Designing an antibody Fv against an acyl-CoA thioesterase

The target is an acyl-CoA thioesterase from Cyanophyceae: MSFVYSYTIRLSDTDAAGVVYFANILTIFHEAYEEFLAAEGIDLNGLIQEGSVALPIARCSLNCLKPLVCGDRVLVNLALQSLRDRGFELSYEVVAQSDPKIISARGSTRHVCIDPQKRLKVALPKQIARSLQSLPHAVEQ

The starting Fv, numbered sequentially along each of its chains, VH and VL: VH: EVQLVESGGGLVKPGGSLKLSCAASGFTFSNDGMSWVRQTPEKRLEWVAMINYDGSEKYYPDSVKGRFTISRDNAKNTLYLQMSSLRSEDTAMYYCARFHVIIGFDYWGQGTLVTVSA VL: DIQMTQSPASQSASLGESVTITCLASQTIEDDLAWYQQKPGKSPQLLIYAVDFLADGVPSRFSGSGSGTKFSFKISSLQAEDFVSYYCQQDYGDTWTFGGGTKLEIK

The predicted pose of the binder on its target:
């Protein structure tokens, strides 16, 4: 099953030139990821407060393909790029809601699962691994 | 700049004991894991001890388990390796290394030589 | 323990050439593989972690690839300072084992 996050570009997302500042695209990716976890019944805030695992991002990438302006309605498509015992990679595609063939941005995030108390790598909780497996696999480029 | 300075190496007879020290500076010592990695005369690298940031977890390979003890004093920014029941195969250059959970052994000291010989 | 088999033990090459060094793990280590450089008389220095992430300040002529049990390290356009020793190391589970090393020598 695909996961799609709907978002409308806000004035606060834009820079002085009136287009989305690249760092805010990364924020939008992370919001899509958080909303996916929530839709799967995973409480990211609860995980942080319990302190049992943390899922820090070790690497990210972003290609800005077309400018986005305040009021643009977009869809963020989330896909699983890889799943490992102690980590995973997600890919993101920001498309125009009016025409999903228009791709404005692409990116990826690489997550590592750690025990935040011991600061050592640990296996992904089974619930999280199963939820990630419900995402479509990214098409290799 | 990150600096790790090992000391306490020397010549010791088989069955003997030795305590190595590593003085750390240039980073917040209590935030990172630490390790001792040795290099044999044959140039092989062998991890011999790992300790997490607060000292609550310690790990050893079977070759030294029960003979070596890693410890840290976060107030003094110092890492230790207590070695006992030393054998000739423990002869090596002993390096102190910083361990980051995502990056790995990103900084190493200059080493201190331990020679176990009758 | 996870054993890391590194090959070749030594390799000759000329300036400007490319070389590839291989590490095989005795079991899957997924992506938990690092590469180190060691110059004569110096301690090891991290070059690559997590298979293909360059450590800070490492030139782009160094690269890594692989997954699971088989990993490769490549140096493109060899420079004079590159003719030193290289080690792989696994970071899977609660152990940290190294390959046997590769000494790179100038022809």
């Amino acid at each position: 099953m695909s996961f799609v996050y709907s978002y409308t570009i806000r004035l606060s997302d834009t820079d002085a030139a009136g287009v989305v500042y690249f760092a805010n695209i990364l924020t939008i990716f992370h919001e899509a990821y958080e909303e996916f976890l929530a839709a799967e019944g995973i409480d990211l805030n609860g995980l942080i407060q319990e302190g049992s695992v943390a899922l820090p991002i070790a690497r990210c990438s972003l290609n800005c393909l077309k400018p986005l302006v305040c009021g643009d309605r977009v869809l963020v498509n989330l896909a699983l790029q890889s799943l490992r015992d102690r980590g995973f990679e997600l890919s993101y595609e920001v498309v125009a809601q009016s025409d999903p063939k228009i791709i404005s941005a692409r990116g990826s995030t690489r997550h590592v699962c750690i025990d935040p108390q011991k600061r050592l790598k640990v296996a992904l909780p089974k619930q999280i691994a199963r939820s990630l497996q419900s995402l479509p696999h990214a098409v290799e480029q | 700049e990150v600096q790790l300075v090992e000391s306490g190496g020397g010549l010791v007879k088989p069955g003997g004991s030795l305590k190595l020290s590593c003085a750390a500076s240039g980073f917040t010592f209590s935030n990172d894991g630490m390790s001792w990695v040795r290099q044999t005369p044959e140039k092989r690298l062998e991890w011999v001890a790992m300790i997490n940031y607060d000292g609550s977890e310690k790990y050893y390979p079977d070759s030294v388990k029960g003979r070596f003890t890693i410890s840290r004093d976060n107030a003094k920014n110092t890492l230790y390796l207590q070695m006992s029941s030393l054998r000739s195969e423990d002869t090596a250059m002993y390096y102190c290394a910083r361990f980051h959970v995502i990056i790995g052994f990103d900084y190493w000291g200059q080493g201190t030589l331990v020679t176990v010989s009758a | 323990d996870i054993q890391m088999t590194q090959s070749p033990a030594s390799q000759s090459a000329s300036l400007g050439e490319s070389v590839t060094i291989t590490c095989l793990a005795s079991q899957t280590i997924e992506d938990d593989l690092a590469w180190y450089q060691q110059k004569p008389g110096k301690s090891p220095q991290l070059l690559i972690y997590a298979v293909d992430f360059l450590a800070d300040g490492v030139p782009s002529r160094f690269s890594g690839s692989g997954s699971g049990t088989k990993f490769s390290f490549k140096i493109s356009s060899l420079q004079a300072e590159d003719f030193v020793s290289y080690y792989c190391q696994q970071d899977y589970g609660d152990t940290w084992t190294f390959g046997g090393g590769t000494k790179l020598e100038i022809k």

Every structure here is modelled, and every effect on binding is predicted from those structures rather than measured.

Round 1. Problem: VH Asn31 hydrogen-bonds through its backbone to target Arg119, while VH Tyr53 rests on that arginine and bonds to the backbone of target Gln117. Is VH N31K/Y53F predicted to be a poorer binder than the starting design? Solution: No, it is predicted to be equivalent, so the start remains the incumbent. VH Lys31 keeps the backbone bond. VH Phe53 only packs, but VH Asn52, Asp54 and Ser56 now bond to target Gln117, perhaps making up for the missing hydroxyl.

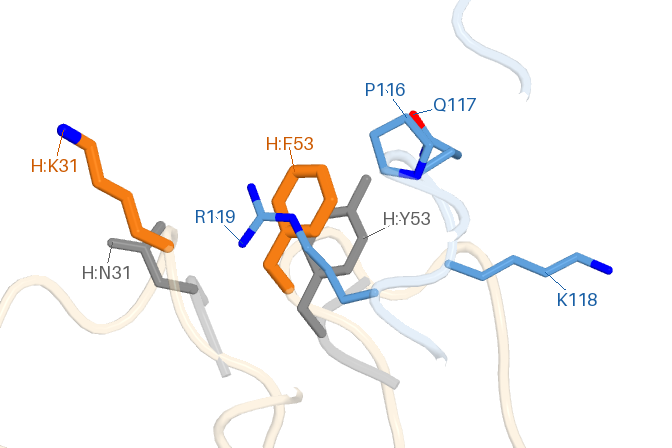
VH N31K/Y53F, with old side chains in gray, new ones in orange, and target Pro116 through Arg119 in blue. Here and below, any dashes link polar atoms that lie close in one sampled model; only those that persist from model to model count as bonds in the text.

Round 2. Problem: VH Val101 lies against target Arg119 and Leu120. VL Glu30 touches target Arg84 and Asp85, bonding to the latter's backbone despite their like charges. Suppose VH V101Q/VL E30K were present: would modelled binding suffer? Solution: Yes, predicted binding is far poorer, and both swaps go. The Fv finds no reliable placement, so there are no contacts to explain the drop or show which swap is responsible.

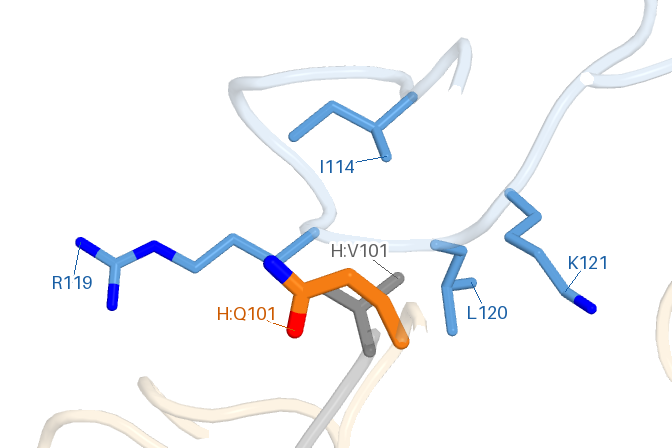
VH V101Q beside target Ile114, Arg119, Leu120 and Lys121.

Round 3. Problem: VH Tyr53 contacts target Arg119 and the Gln117 backbone. Would VH Y53Q be expected to bind less well than the incumbent? Solution: No, better binding is predicted, and the swap is carried forward. Glutamine preserves both contacts, VH Asn52 gains a bond to the target Gln117 backbone, and VL Trp96 meets target Leu120. A slimmer polar side chain may let its neighbours settle closer.

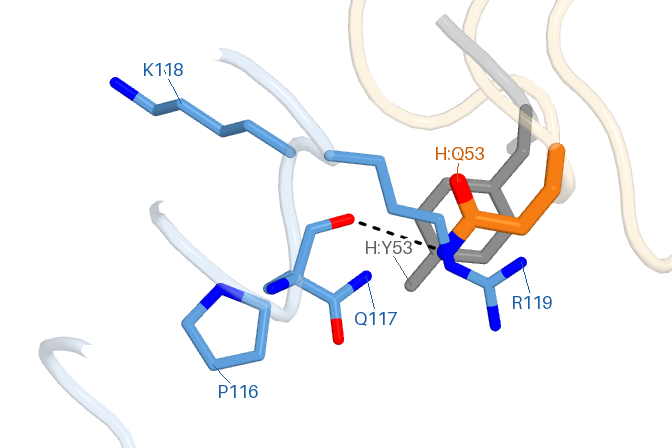
VH Y53Q beside target Pro116 through Arg119.

Round 4. Problem: VH Gln53 bonds to the target Gln117 backbone, and VL Asp31 forms salt bridges with target Arg84 and Arg110. Is it true, as a colleague thinks, that VH Q53L/VL D31Y is predicted to bind more poorly? Solution: Yes, the prediction agrees, and the incumbent stays. VH Leu53 retains only packing on target Arg119. VL Tyr31 touches target Arg84 and Arg110, bonding to the former, but offers no charge. Either the lost backbone bond or the lost salt bridges could be the cause.

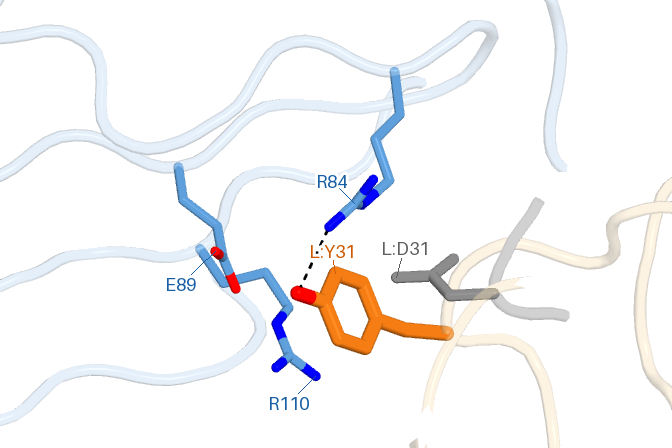
VL D31Y beside target Arg84, Glu89 and Arg110.

Round 5. Problem: VH Gln53 reaches target Gln117 and Arg119. VH Q53G: keep or toss, binding-wise? Solution: Toss; predicted binding worsens. Glycine makes no lasting contact with the target, which suggests this position needs a side chain to span the gap.

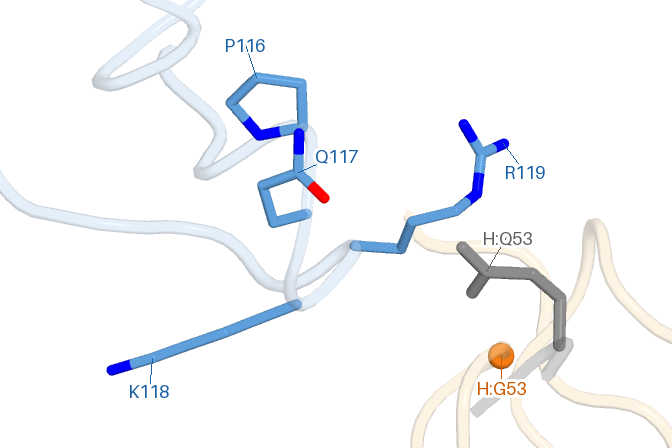
VH Q53G beside target Pro116 through Arg119.

Round 6. Problem: VH Asn52 hydrogen-bonds to the backbone of target Gln117. Is VH N52Y modelled as a poorer binder than the incumbent? Solution: Yes, it is predicted to be far poorer and is dropped. No trustworthy bound arrangement emerges. One guess is that the ring cannot fit where a small amide approaches the target backbone.

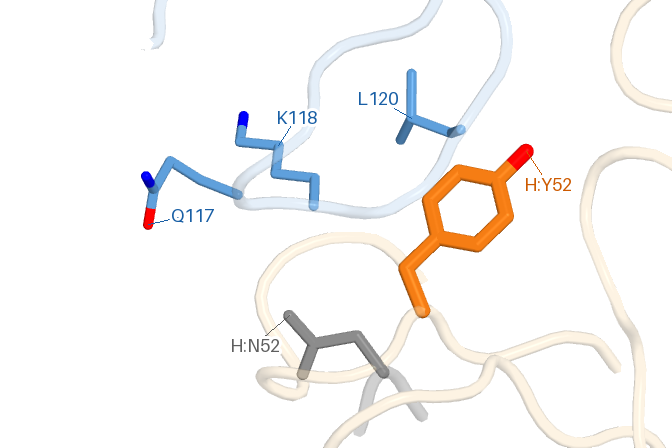
VH N52Y beside target Gln117, Lys118 and Leu120.

Round 7. Problem: VL Gly93 just grazes target Arg86. Suppose VL G93L were present: would the Fv be expected to become a poorer binder? Solution: Yes, a poorer one in the model, so glycine stays. Leucine makes the same faint contact, leaving the loss unexplained. The loop may need glycine's backbone freedom.

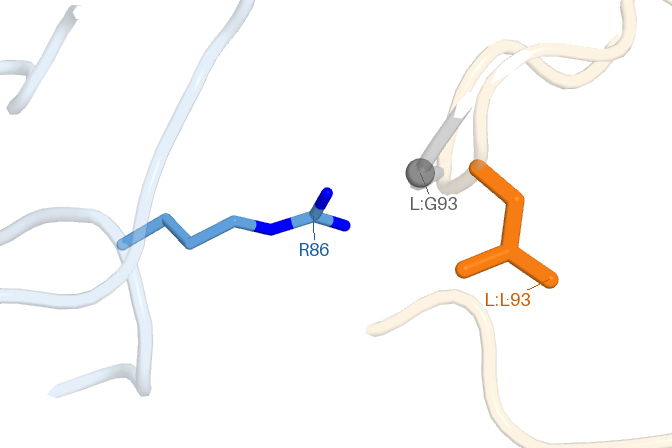
VL G93L beside target Arg86.

Round 8. Problem: VH Gln53 contacts target Gln117 and Arg119, while VL Ala50 scarcely reaches target Arg110. Would VH Q53Y/VL A50D be predicted to bind less well? Solution: No, better binding is expected, and this becomes the incumbent. VL Asp50 forms a salt bridge with target Arg110. VH Tyr53 adds packing on target Lys118, and the VH Asn52 bond moves to that lysine's backbone. Because tyrosine restores the original residue, the gain over the starting design belongs to VL A50D, probably through its new charge pair.

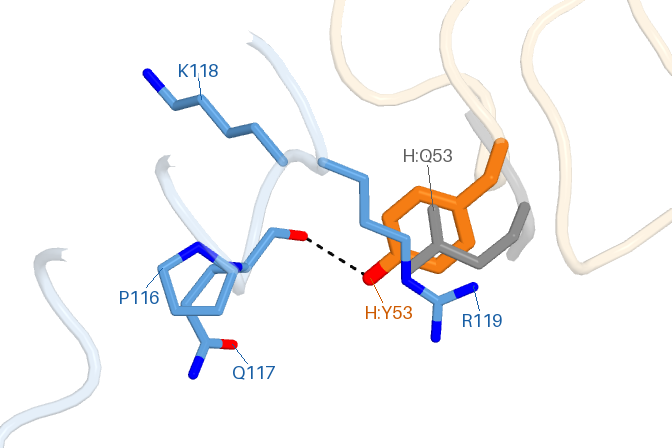
VH Q53Y beside target Pro116 through Arg119.

Round 9. Problem: VL Asp52 forms a salt bridge with target Arg59. A colleague suspects VL D52E is predicted to bind more poorly; is that so? Solution: No, computed binding is comparable, and the incumbent stands. The longer acid loses steady contact, and some VH contacts with target Arg119 fade. In possible compensation, VL Tyr49 bonds to target Arg59 and VL Phe53 leans on target Arg110.

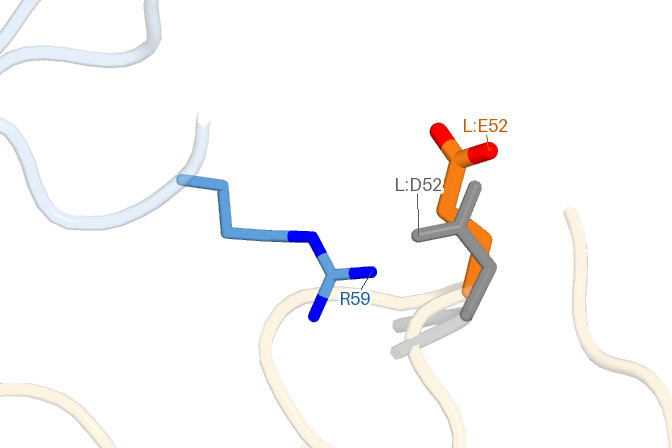
VL D52E beside target Arg59.

Round 10. Problem: VH Tyr53 contacts target Gln117, Lys118 and Arg119, and VL Asp50 pairs with target Arg110. VH Y53W/VL D50A: keep or toss? Solution: Either, as predicted binding is about the same; the incumbent stays. Tryptophan reproduces tyrosine's contacts, while alanine gives up the salt bridge. A new bond from the VH Ser30 backbone to target Arg119, plus VL Phe53 against target Arg110, may offset that loss.

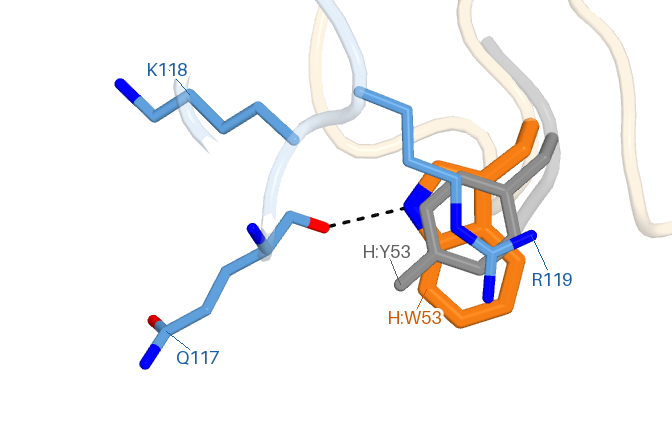
VH Y53W beside target Gln117, Lys118 and Arg119.

Round 11. Problem: VL Asp50 sits against target Arg110 in a salt bridge. Is VL D50Q modelled as a poorer binder than the incumbent? Solution: Yes, it is predicted to be poorer, and aspartate remains. A backbone hydrogen bond replaces the salt bridge, and VL Tyr92 loses its bond to target Asp85. This single swap suggests the charge is useful, even if round 10 shows that a design can make up for its absence.

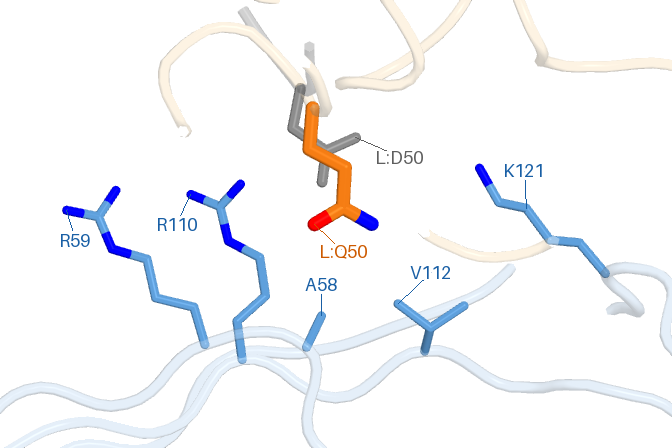
VL D50Q beside target Ala58, Arg59, Arg110, Val112 and Lys121.

Round 12. Problem: VH Tyr53 lies along target Gln117 through Arg119, and VL Gly93 brushes target Arg86. Suppose VH Y53G/VL G93I were present: would predicted binding weaken? Solution: Yes, modelled binding is weaker, and neither swap is kept. VH Gly53 has only a glancing contact with target Lys118, and VL Ile93 gains nothing. Both could contribute, since they echo rounds 5 and 7.

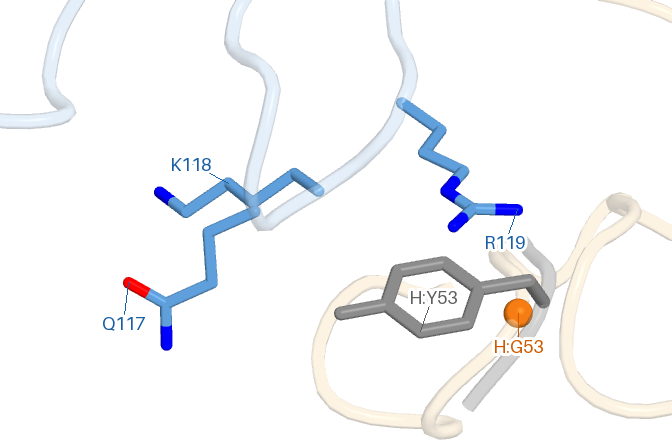
VH Y53G beside target Gln117, Lys118 and Arg119.

Round 13. Problem: VH Asn52 bonds to the target Lys118 backbone and touches Leu120, while VL Glu30 contacts target Arg84 and Asp85. Would VH N52T/VL E30Y be expected to bind less well? Solution: Yes, weaker binding is predicted, so the incumbent holds. Both positions lose their bonds to the target backbone, and VL Asp31 and Asp52 lose salt bridges to target Arg110 and Arg59. Removing the like-charge pairing and linking VL Asp50 to target Lys121 apparently cannot compensate, though the two swaps' effects cannot be separated.

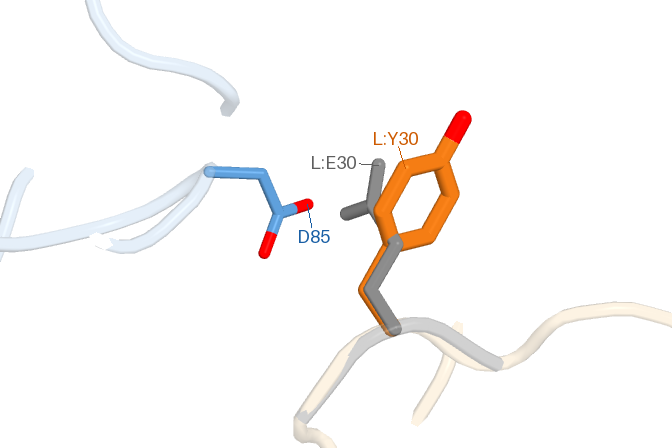
VL E30Y beside target Asp85, with the old binder laid onto the new pose.

Round 14. Problem: VH Tyr53 contacts target Gln117 through Arg119, and VL Asp32 forms salt bridges with target Arg86 and Lys121. Is it true, as a colleague thinks, that VH Y53V/VL D32G is expected to bind more poorly? Solution: No, predicted binding is comparable, and the incumbent is unchanged. Those salt bridges vanish, but VH Val53 still touches target Arg119 and the Fv shifts. VH Phe99 meets target Leu120, while VH Ile102 meets target Val112 and bonds through its backbone to target Lys121. These gains plausibly balance the losses.

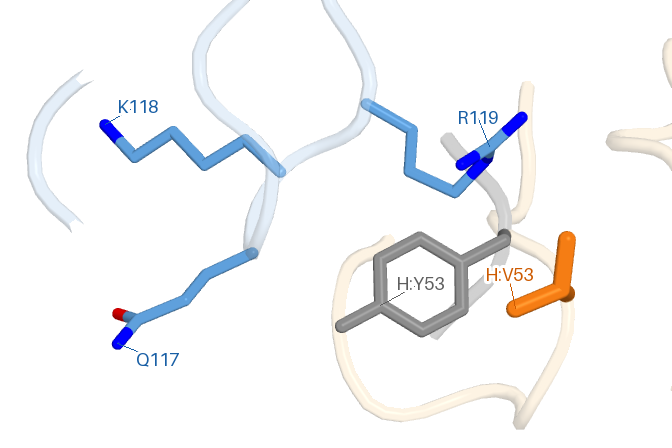
VH Y53V beside target Gln117, Lys118 and Arg119.

Round 15. Problem: VH Gly33 has no consistent contact with the target. VH G33N: keep or toss, binding-wise? Solution: Keep; predicted binding improves. The new amide bonds to the backbones of target Lys118 and Arg119. Nearby bonds rearrange, with VH Asn52 and Asp54 now bonding to target Gln117 in place of VH Tyr53. The likely benefit is a direct hold on the target loop from a previously idle position.

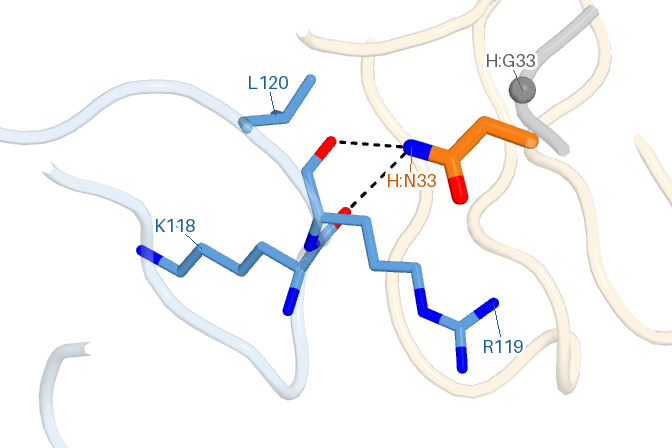
VH G33N beside target Lys118, Arg119 and Leu120.

The best design differs from the start by VH G33N/VL A50D and is predicted to bind far better: VH: EVQLVESGGGLVKPGGSLKLSCAASGFTFSNDNMSWVRQTPEKRLEWVAMINYDGSEKYYPDSVKGRFTISRDNAKNTLYLQMSSLRSEDTAMYYCARFHVIIGFDYWGQGTLVTVSA VL: DIQMTQSPASQSASLGESVTITCLASQTIEDDLAWYQQKPGKSPQLLIYDVDFLADGVPSRFSGSGSGTKFSFKISSLQAEDFVSYYCQQDYGDTWTFGGGTKLEIK

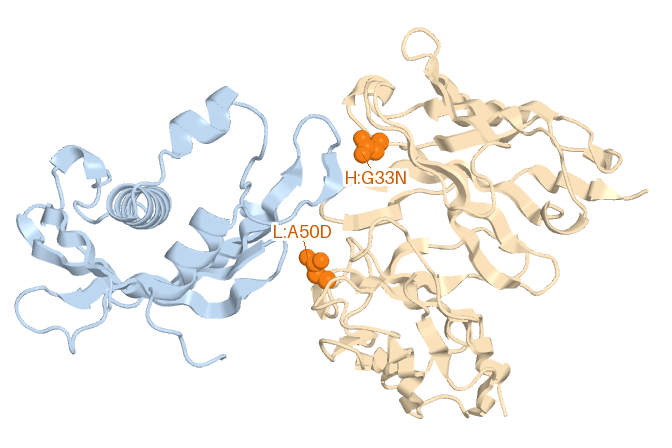
The final complex, with the target in pale blue, the binder in pale orange, and the side chains from VH G33N/VL A50D as orange spheres.

What does this target want? Along its Gln117 to Arg119 stretch, the predictions favor small polar side chains that bond to the backbone, notably asparagines at VH 33 and 52. VH 53 needs a side chain that reaches target Arg119: glutamine beats tyrosine in their one direct comparison, though the best design carries tyrosine. Next door, VH Tyr59, Phe99 and Val101 and VL Trp96 supply nonpolar packing around target Leu120.

Facing target Arg84, Arg86, Arg110 and Lys121, the predictions favor an acidic surface, with aspartates at VL 31, 32, 50 and 91. VL Asp50 has the most direct support, and individual salt bridges can be traded for other contacts. The predictions argue against glycine at VH 53, a bulky ring at VH 52 and large aliphatic residues at VL 93. Replacing VH Val101, VL Glu30 or VL Asp31 also looks risky, although each is tested only alongside another swap.